Q: The target is a bacterial ribosome-associated protein, or perhaps one domain of it: MIEFELSSEYIELIKLLKRLQLVESGGQAKLVVDEGYVLLNGEVEYRKRAKIRPGDIIEFDGQKILVK

The starting binder is a nanobody, numbered sequentially along its chain: QVQLVESGGGLVQPGGSLRLSCAASGSIFSLVAMGWYRQAPGKQRELVAHITSYGSTDYADSVKGRFTISRDNAKNTVYLQMNSLKPEDTAVYYCNEVILTWDDDTPIATPTPRSWGQGTQVTVSS

A model of the two together, with the target as the first chain:
């Protein structure tokens, strides 16, 4: 499990994926979210700009990310 | 969007080997996990092995030690090396993109239903 510490109230989902280098670009982030490969709190998340807050869990490509 | 073409199947004797290939088209291959599945006559399709975009692998108990999954992201291709083949390995083999989730500390690989190819037949018979 990867832990990510927010410095703000939230981070947008595609920015989080890019920040963690799970994708190389915003375009790749949008693609994997659009295609249903990213889960937020156990549910597929299709909203590219979903606001991710402390306590949220993201799953992608075998990585589990706890946002705190 | 993604097209998957399986190849490399055939008829082999028990104890033989085959190497399956799955060529994927599309821009998402290097970003997502891939899996091999098989379906024997009258049975449900079952996961055989999966591999993450970064190379982490997992196998069904029935094939551990005999099968090896690998990938070449530059060629958008995933492979299944099958050694020590048994009659019970007879099936049509399919590749697919997989969505990995976790049940506690156990990864769960769910195939995307929109990406099945035609598969490649593997027959193990003397």
């Amino acid at each position: 499990m990867i832990e990510f510490e927010l410095s703000s109230e939230y981070i947008e989902l595609i920015k989080l994926l890019k920040r963690l280098q799970l994708v190389e670009s915003g375009g790749q982030a949008k693609l994997v979210v659009d295609e249903g490969y990213v889960l937020l709190n156990g549910e597929v998340e299709y909203r590219k700009r979903a606001k991710i807050r402390p306590g949220d869990i993201i799953e992608f490509d075998g990585q589990k990310i706890l946002v705190k | 969007q993604v097209q998957l073409v399986e190849s490399g199947g055939g008829l082999v004797q028990p104890g033989g080997s085959l190497r399956l290939s799955c060529a994927a088209s599309g821009s998402i291959f290097s970003l997502v996990a891939m899996g091999w599945y098989r379906q024997a006559p009258g049975k449900q399709r079952e996961l055989v092995a999966h591999i993450t975009s970064y190379g982490s692998t997992d196998y069904a108990d029935s094939v551990k030690g005999r099968f090896t999954i690998s990938r070449d992201n530059a060629k958008n291709t995933v492979y299944l090396q099958m050694n020590s083949l048994k009659p019970e390995d007879t099936a049509v083999y399919y590749c697919n993109e997989v969505i990995l989730t976790w049940d506690d500390d156990t990864p769960i690989a769910t195939p995307t239903p929109r990406s099945w190819g035609q598969g490649t037949q593997v027959t193990v018979s003397s």

How does it sit?

A: Every structure and binding effect here is a computer prediction, not a measurement. The binder's CDR1 lies against a target helix bearing Gln28, Leu31, Val32 and Glu35. CDR2 meets the target's Asp61 and Gln63, while CDR3 runs from target Glu35 and Tyr37 to the strands carrying Glu59 and Lys64.

Q: What about serine in place of the binder's Thr101, which rests against target Leu39?

A: The change is expected to hurt, and no reliable binding position emerges. Threonine's methyl group may suit the nonpolar leucine.

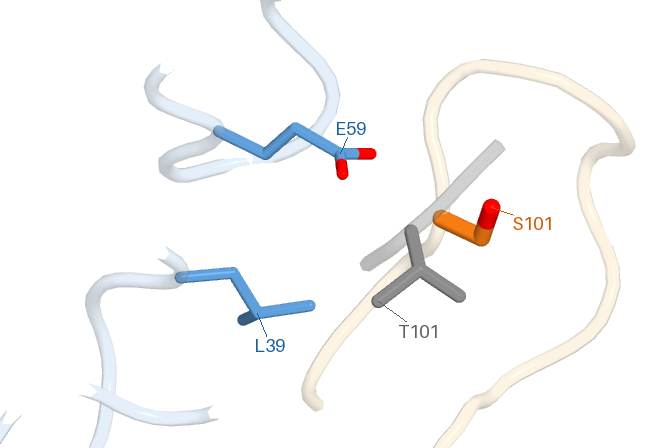
Serine in place of Thr101 near target Leu39 and Glu59, with the old side chain gray, the new one orange and target residues blue. Each close-up shows one of several predicted models, with close polar atoms joined by dashes; only those that persist from model to model count as bonds in the text.

Q: And threonine in place of Leu31, with aspartate in place of Ile99? These binder residues touch target Gln28 and Val32, and target Tyr37, respectively.

A: This is a far poorer predicted binder, with no dependable placement. Burying a charge beside the aromatic ring could be costly, though the changes are not separated.

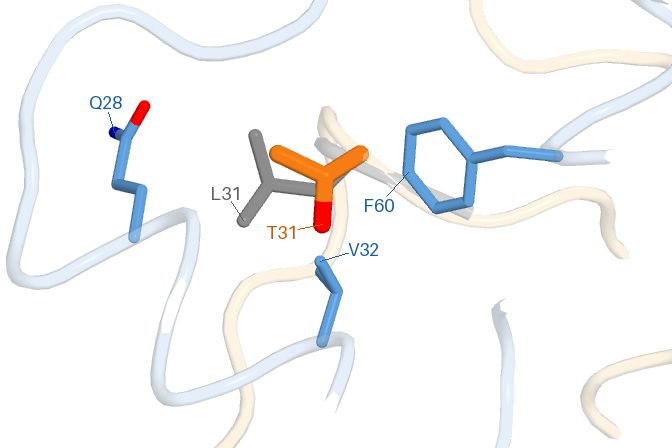
Threonine in place of binder Leu31, overlaid on the earlier pose, with target Gln28, Val32 and Phe60.

Q: Binder Val32 touches target Tyr37, and binder Tyr54 touches target Asp61 and Gln63. What if lysine replaces the valine and phenylalanine the tyrosine?

A: The design is inferior by the score, and its placement is uncertain. Either the added charge or the missing hydroxyl could be responsible.

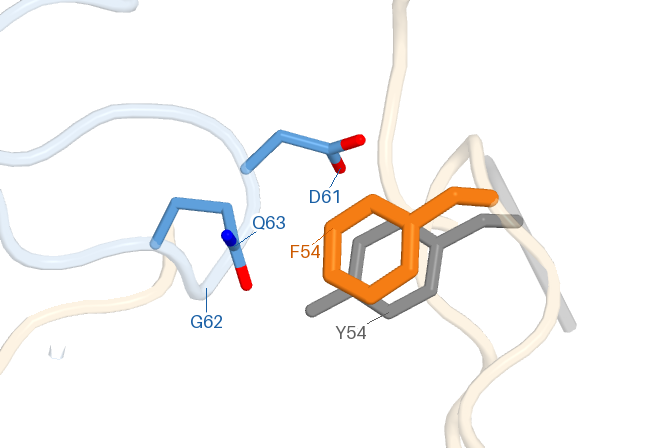
Phenylalanine in place of Tyr54, with target Asp61, Gly62 and Gln63.

Q: What about proline in place of binder Ala33, whose backbone hydrogen-bonds to target Asp61?

A: That is predicted to stabilize the complex, and it enters the parent sequence. Proline cannot donate that hydrogen bond, but its ring rests against Asp61 and may stiffen the end of CDR1. The gain comes despite binder Arg114 losing its salt bridge to target Glu35.

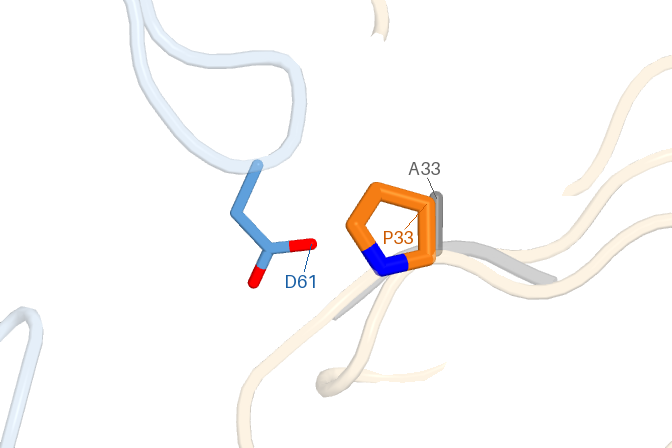
Proline in place of Ala33, beside target Asp61.

Q: And threonine alone in place of binder Leu31, which lies against target Gln28 and Val32?

A: Predicted binding is about level, so the parent sequence stays. The nanobody sits differently, with its Thr31 hydrogen-bonding backbone to backbone with target Gly62. This says little about threonine's fit against the helix.

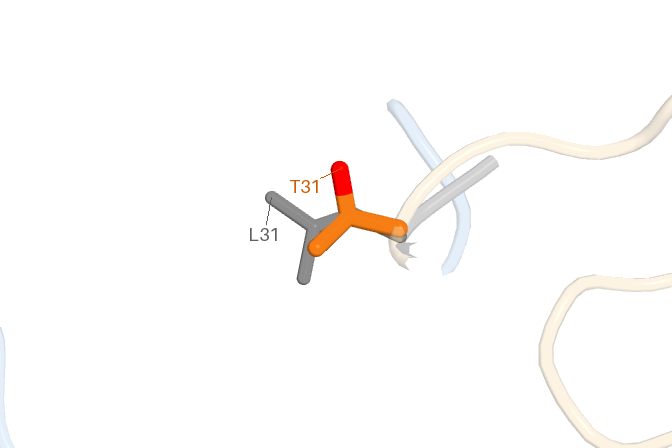
Threonine in place of binder Leu31, with the old binder overlaid on the new pose.

Q: Suppose phenylalanine replaces that leucine, and proline replaces binder Thr112, which touches target Tyr37?

A: The pair is expected to hurt badly, and no trustworthy pose results. The ring might crowd the helix, or proline might bend CDR3 unfavorably.

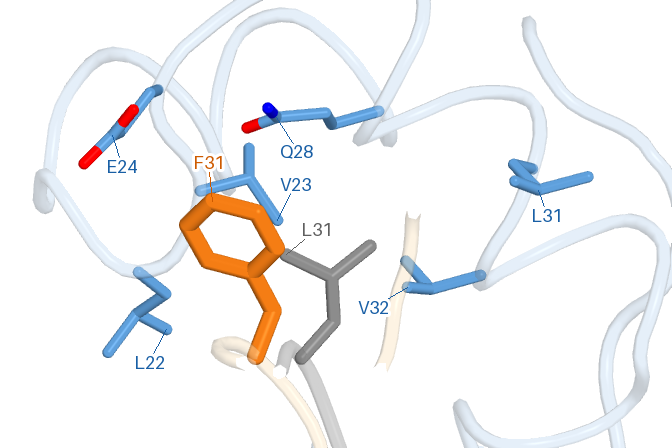
Phenylalanine in place of binder Leu31, with target residues including Gln28, Leu31 and Val32.

Q: Binder Ser53 hydrogen-bonds to target Asp61 through both backbone and side chain. How does asparagine fare there?

A: It makes a poorer predicted binder, with no settled position. Serine's short hydroxyl probably fits the carboxylate at a spacing the longer amide cannot match.

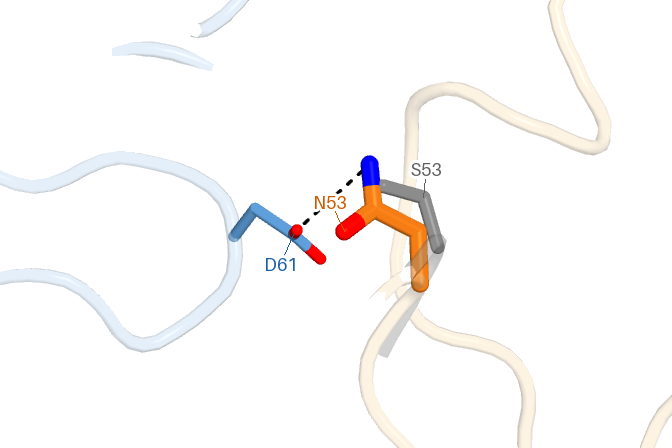
Asparagine in place of Ser53, beside target Asp61.

Q: What about asparagine in place of binder Tyr54, with phenylalanine in place of Glu97? The tyrosine hydrogen-bonds to target Gln63 and the Asp61 backbone; the glutamate touches and hydrogen-bonds to target Tyr37.

A: The score is essentially unchanged, and neither is kept. Binder Asn54 only grazes Asp61, Phe97 lies against Tyr37, and Arg114 regains its salt bridge to target Glu35. Gains and losses may cancel.

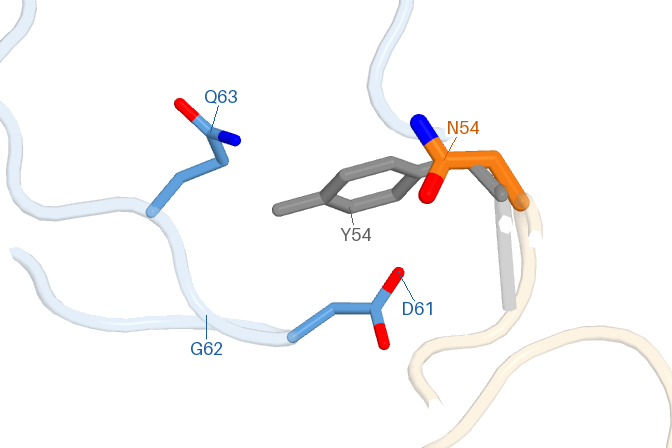
Asparagine in place of Tyr54, with target Asp61, Gly62 and Gln63.

Q: And isoleucine in place of binder Trp102, with proline in place of Asp103? The tryptophan touches target Lys64 and makes a backbone hydrogen bond to Glu59; the aspartate has no steady contact.

A: This is a better predicted binder and becomes the parent sequence. Ile102 makes backbone hydrogen bonds to target Glu59 and Lys64 and nestles against Gly62, Gln63 and Lys64, which Pro103 just brushes. Binder Asp104 gains a salt bridge to Lys64. Binder Arg114 reaches target Tyr37 and the Glu35 backbone, while Thr112 leaves Tyr37. Together the changes may align CDR3 with the target strands.

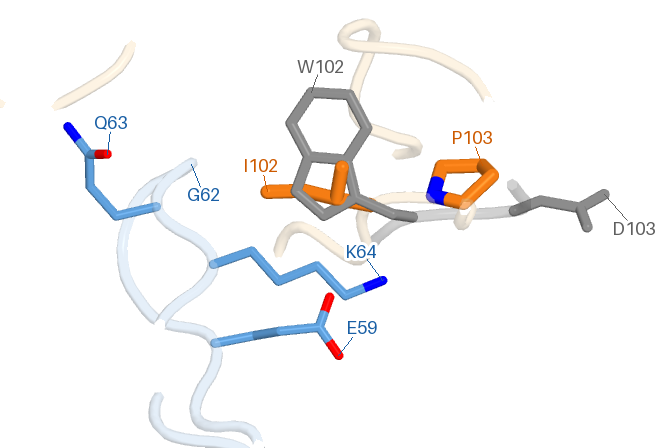
Isoleucine in place of Trp102 and proline in place of Asp103, with target Glu59, Gly62, Gln63 and Lys64.

Q: What about glycine in place of binder Thr106 and threonine in place of Ile108, neither of which steadily touches the target?

A: The design is superior by the score, and both join the parent sequence. The new residues make no steady contact either, so contacts do not explain the gain.

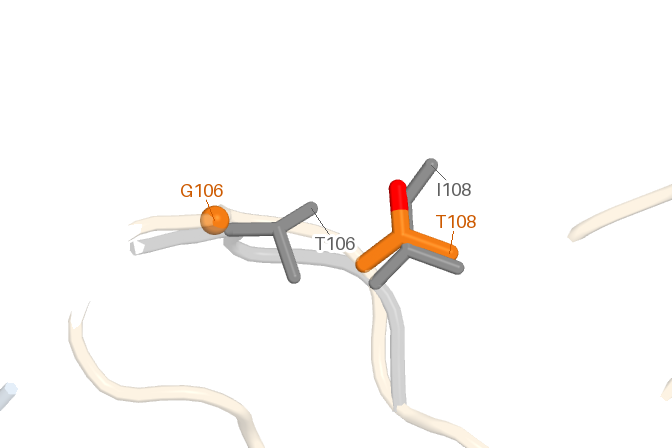
Glycine in place of Thr106 and threonine in place of Ile108.

Q: Binder Asp104 pairs with target Lys64, and binder Arg114 hydrogen-bonds to target Tyr37 and the Glu35 backbone. What if they become glutamine and leucine, respectively?

A: That is predicted to destabilize the complex greatly, leaving its arrangement uncertain. Glutamine cannot form the salt bridge and leucine's side chain cannot hydrogen-bond, so either may contribute.

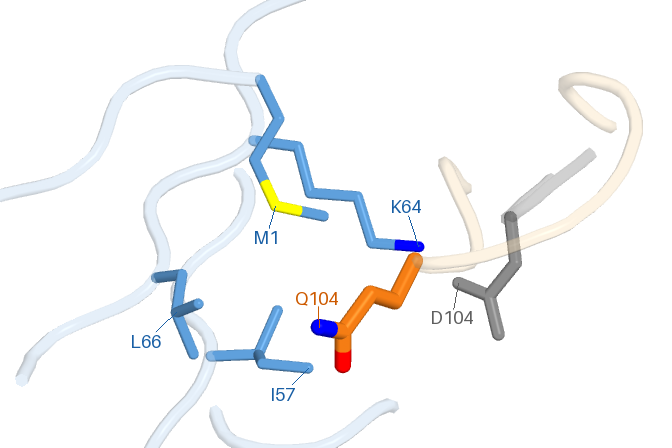
Glutamine in place of Asp104, overlaid on the earlier pose, with target residues including Lys64 and Leu66.

Q: And tryptophan back in place of binder Ile102, with its backbone bonds to target Glu59 and Lys64?

A: It is expected to hurt. Tryptophan touches target Glu59, Gly62, Gln63 and Lys64 but loses both bonds, and the Lys64 salt bridge passes from binder Asp104 to Asp105. This isolates a benefit of isoleucine, whose smaller size probably lets the backbones meet.

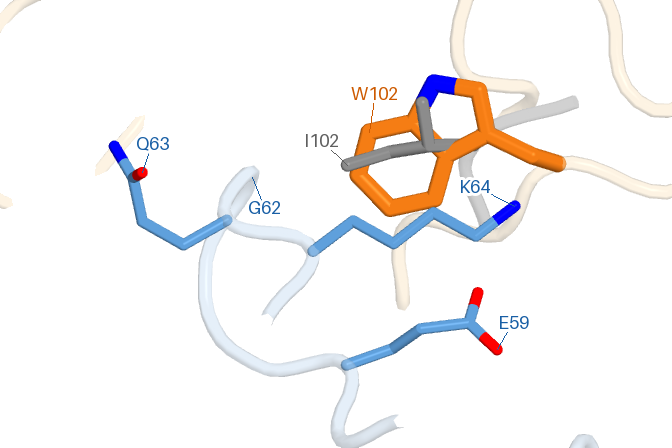
Tryptophan in place of Ile102, with target Glu59, Gly62, Gln63 and Lys64.

Q: Binder Thr101 now only skims target Leu39 and Glu59. How does serine do in this setting?

A: It is far inferior by the score. Serine skims the same residues and binder Thr112 returns to target Tyr37, but the Asp104 salt bridge and Arg114's bond to the target's Glu35 backbone disappear. Threonine's branched side chain may help hold the loop's shape.

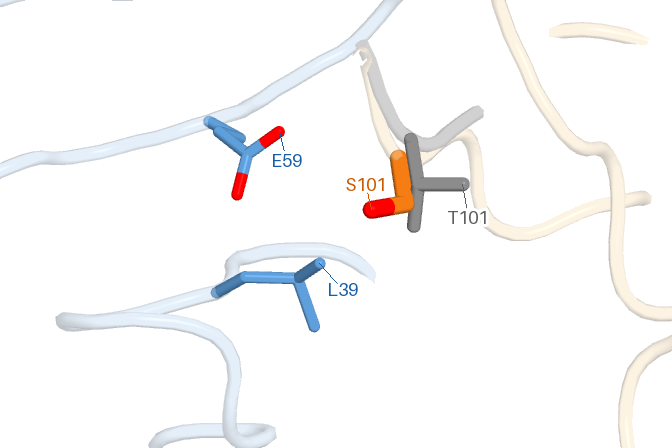
Serine in place of Thr101, with target Leu39 and Glu59.

Q: What about methionine in place of binder Glu97, which hydrogen-bonds to target Tyr37, and alanine in place of Leu100, which covers target Gly62?

A: The result is a much poorer predicted binder that cannot be placed reliably. Glu97 was replaced earlier without net loss, so the shortened Leu100 is a suspect, though unproven.

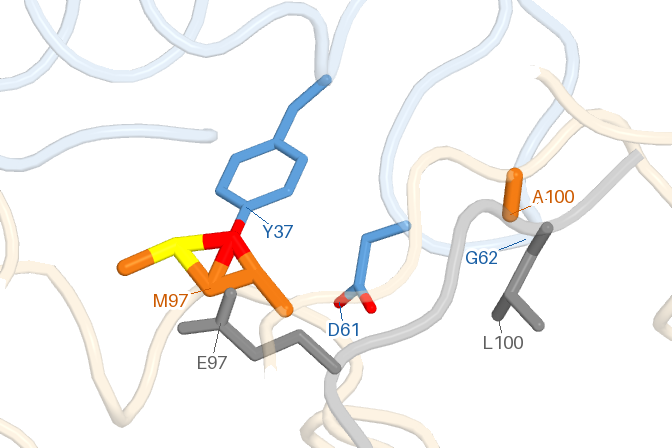
Alanine in place of Leu100 and methionine in place of Glu97, with target Tyr37, Asp61 and Gly62.

Q: And tyrosine in place of binder Leu31, against target Gln28 and Val32, with asparagine in place of Tyr54, bonded to target Asp61 and Gln63?

A: These are expected to hurt considerably. Binder Tyr31 hydrogen-bonds to Gln28 but leaves target Val32, and Asn54 retains only a glancing contact with Asp61. One new bond apparently cannot repay those losses.

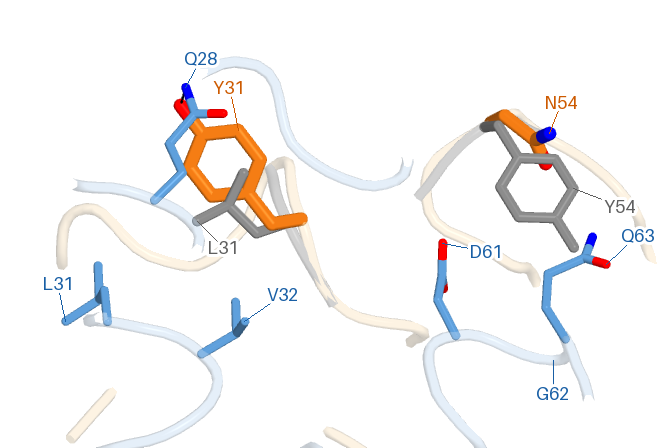
Tyrosine in place of binder Leu31 and asparagine in place of Tyr54, with target residues including Gln28, Val32, Asp61 and Gln63.

Q: Suppose tyrosine replaces binder Ser27, which grazes target Leu31, and histidine replaces Arg114, bonded to target Glu35 and Tyr37?

A: The complex is predicted to be strongly destabilized, with no clear pose. Histidine lacks arginine's reach, although the bulky tyrosine could also interfere.

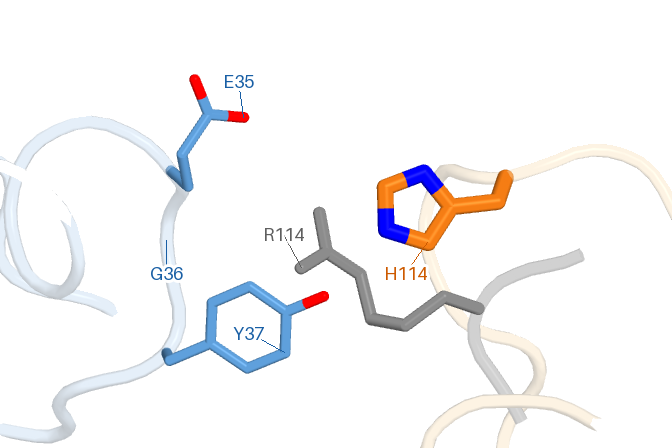
Histidine in place of Arg114, overlaid on the earlier pose, with target Glu35, Gly36 and Tyr37.

Q: What about threonine in place of binder Leu31, on the target helix, and tyrosine in place of binder Val32, against target Tyr37?

A: By the score, this is greatly inferior. The nanobody shifts, its Thr31 bonding backbone to backbone with target Gly62 and its Tyr32 resting on that glycine. Threonine alone was neutral in an earlier parent sequence, which tentatively implicates the large tyrosine.

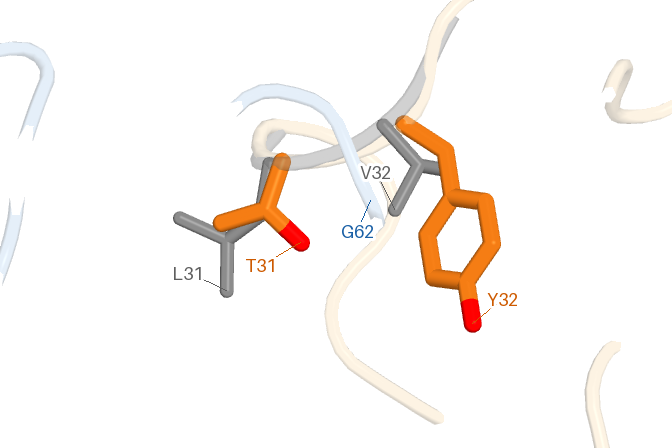
Threonine in place of binder Leu31 and tyrosine in place of binder Val32, with target Gly62 and the old binder overlaid on the new pose.

Q: And tyrosine in place of binder Leu100, over target Gly62?

A: It is expected to hurt severely, and the binding position becomes doubtful. The rigid ring may not fit so close to the target's backbone.

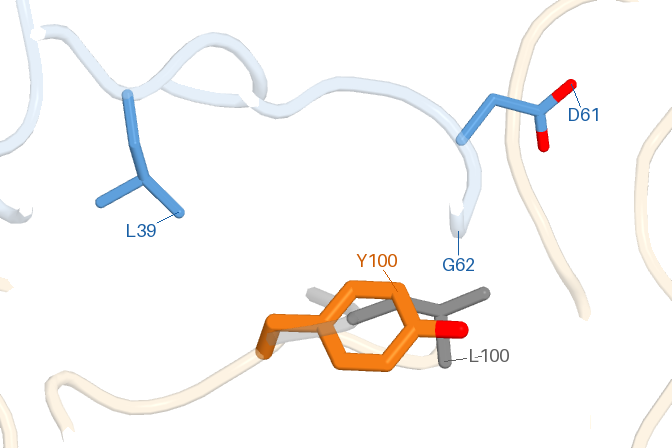
Tyrosine in place of Leu100, with target Leu39, Asp61 and Gly62.

Q: Which design is best overall?

A: The one carrying Pro33, Ile102, Pro103, Gly106 and Thr108. It is a far better predicted binder than the start, with a moderately confident interface: QVQLVESGGGLVQPGGSLRLSCAASGSIFSLVPMGWYRQAPGKQRELVAHITSYGSTDYADSVKGRFTISRDNAKNTVYLQMNSLKPEDTAVYYCNEVILTIPDDGPTATPTPRSWGQGTQVTVSS

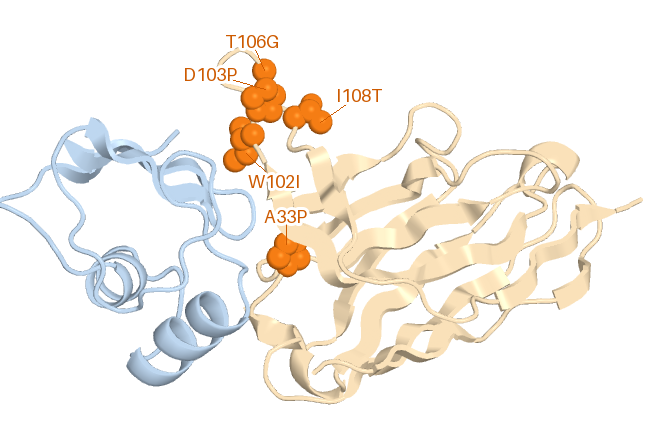
The final complex, with the target pale blue, the binder pale orange and changed side chains as orange spheres.

Q: What does this target want from a binder?

A: Around target Asp61 and Gln63, the predictions favor binder Pro33, a small hydroxyl at 53 and tyrosine at 54. Along the target strands they favor leucine at 100, threonine at 101, isoleucine at 102 for backbone pairing, and an acidic partner for target Lys64. The target's helix and Tyr37 are met by aliphatic binder residues at 28, 31 and 32, with Glu97 and Arg114 supplying hydrogen bonds; binder Ile99 covers target Leu39.

The predictions disfavor aromatic bulk at binder positions 100 and 102, serine at 101 and asparagine at 53. Rings at 31 or 32, charges at 32 or 99, and replacing Arg114 also look unfavorable, though that evidence comes only from paired changes.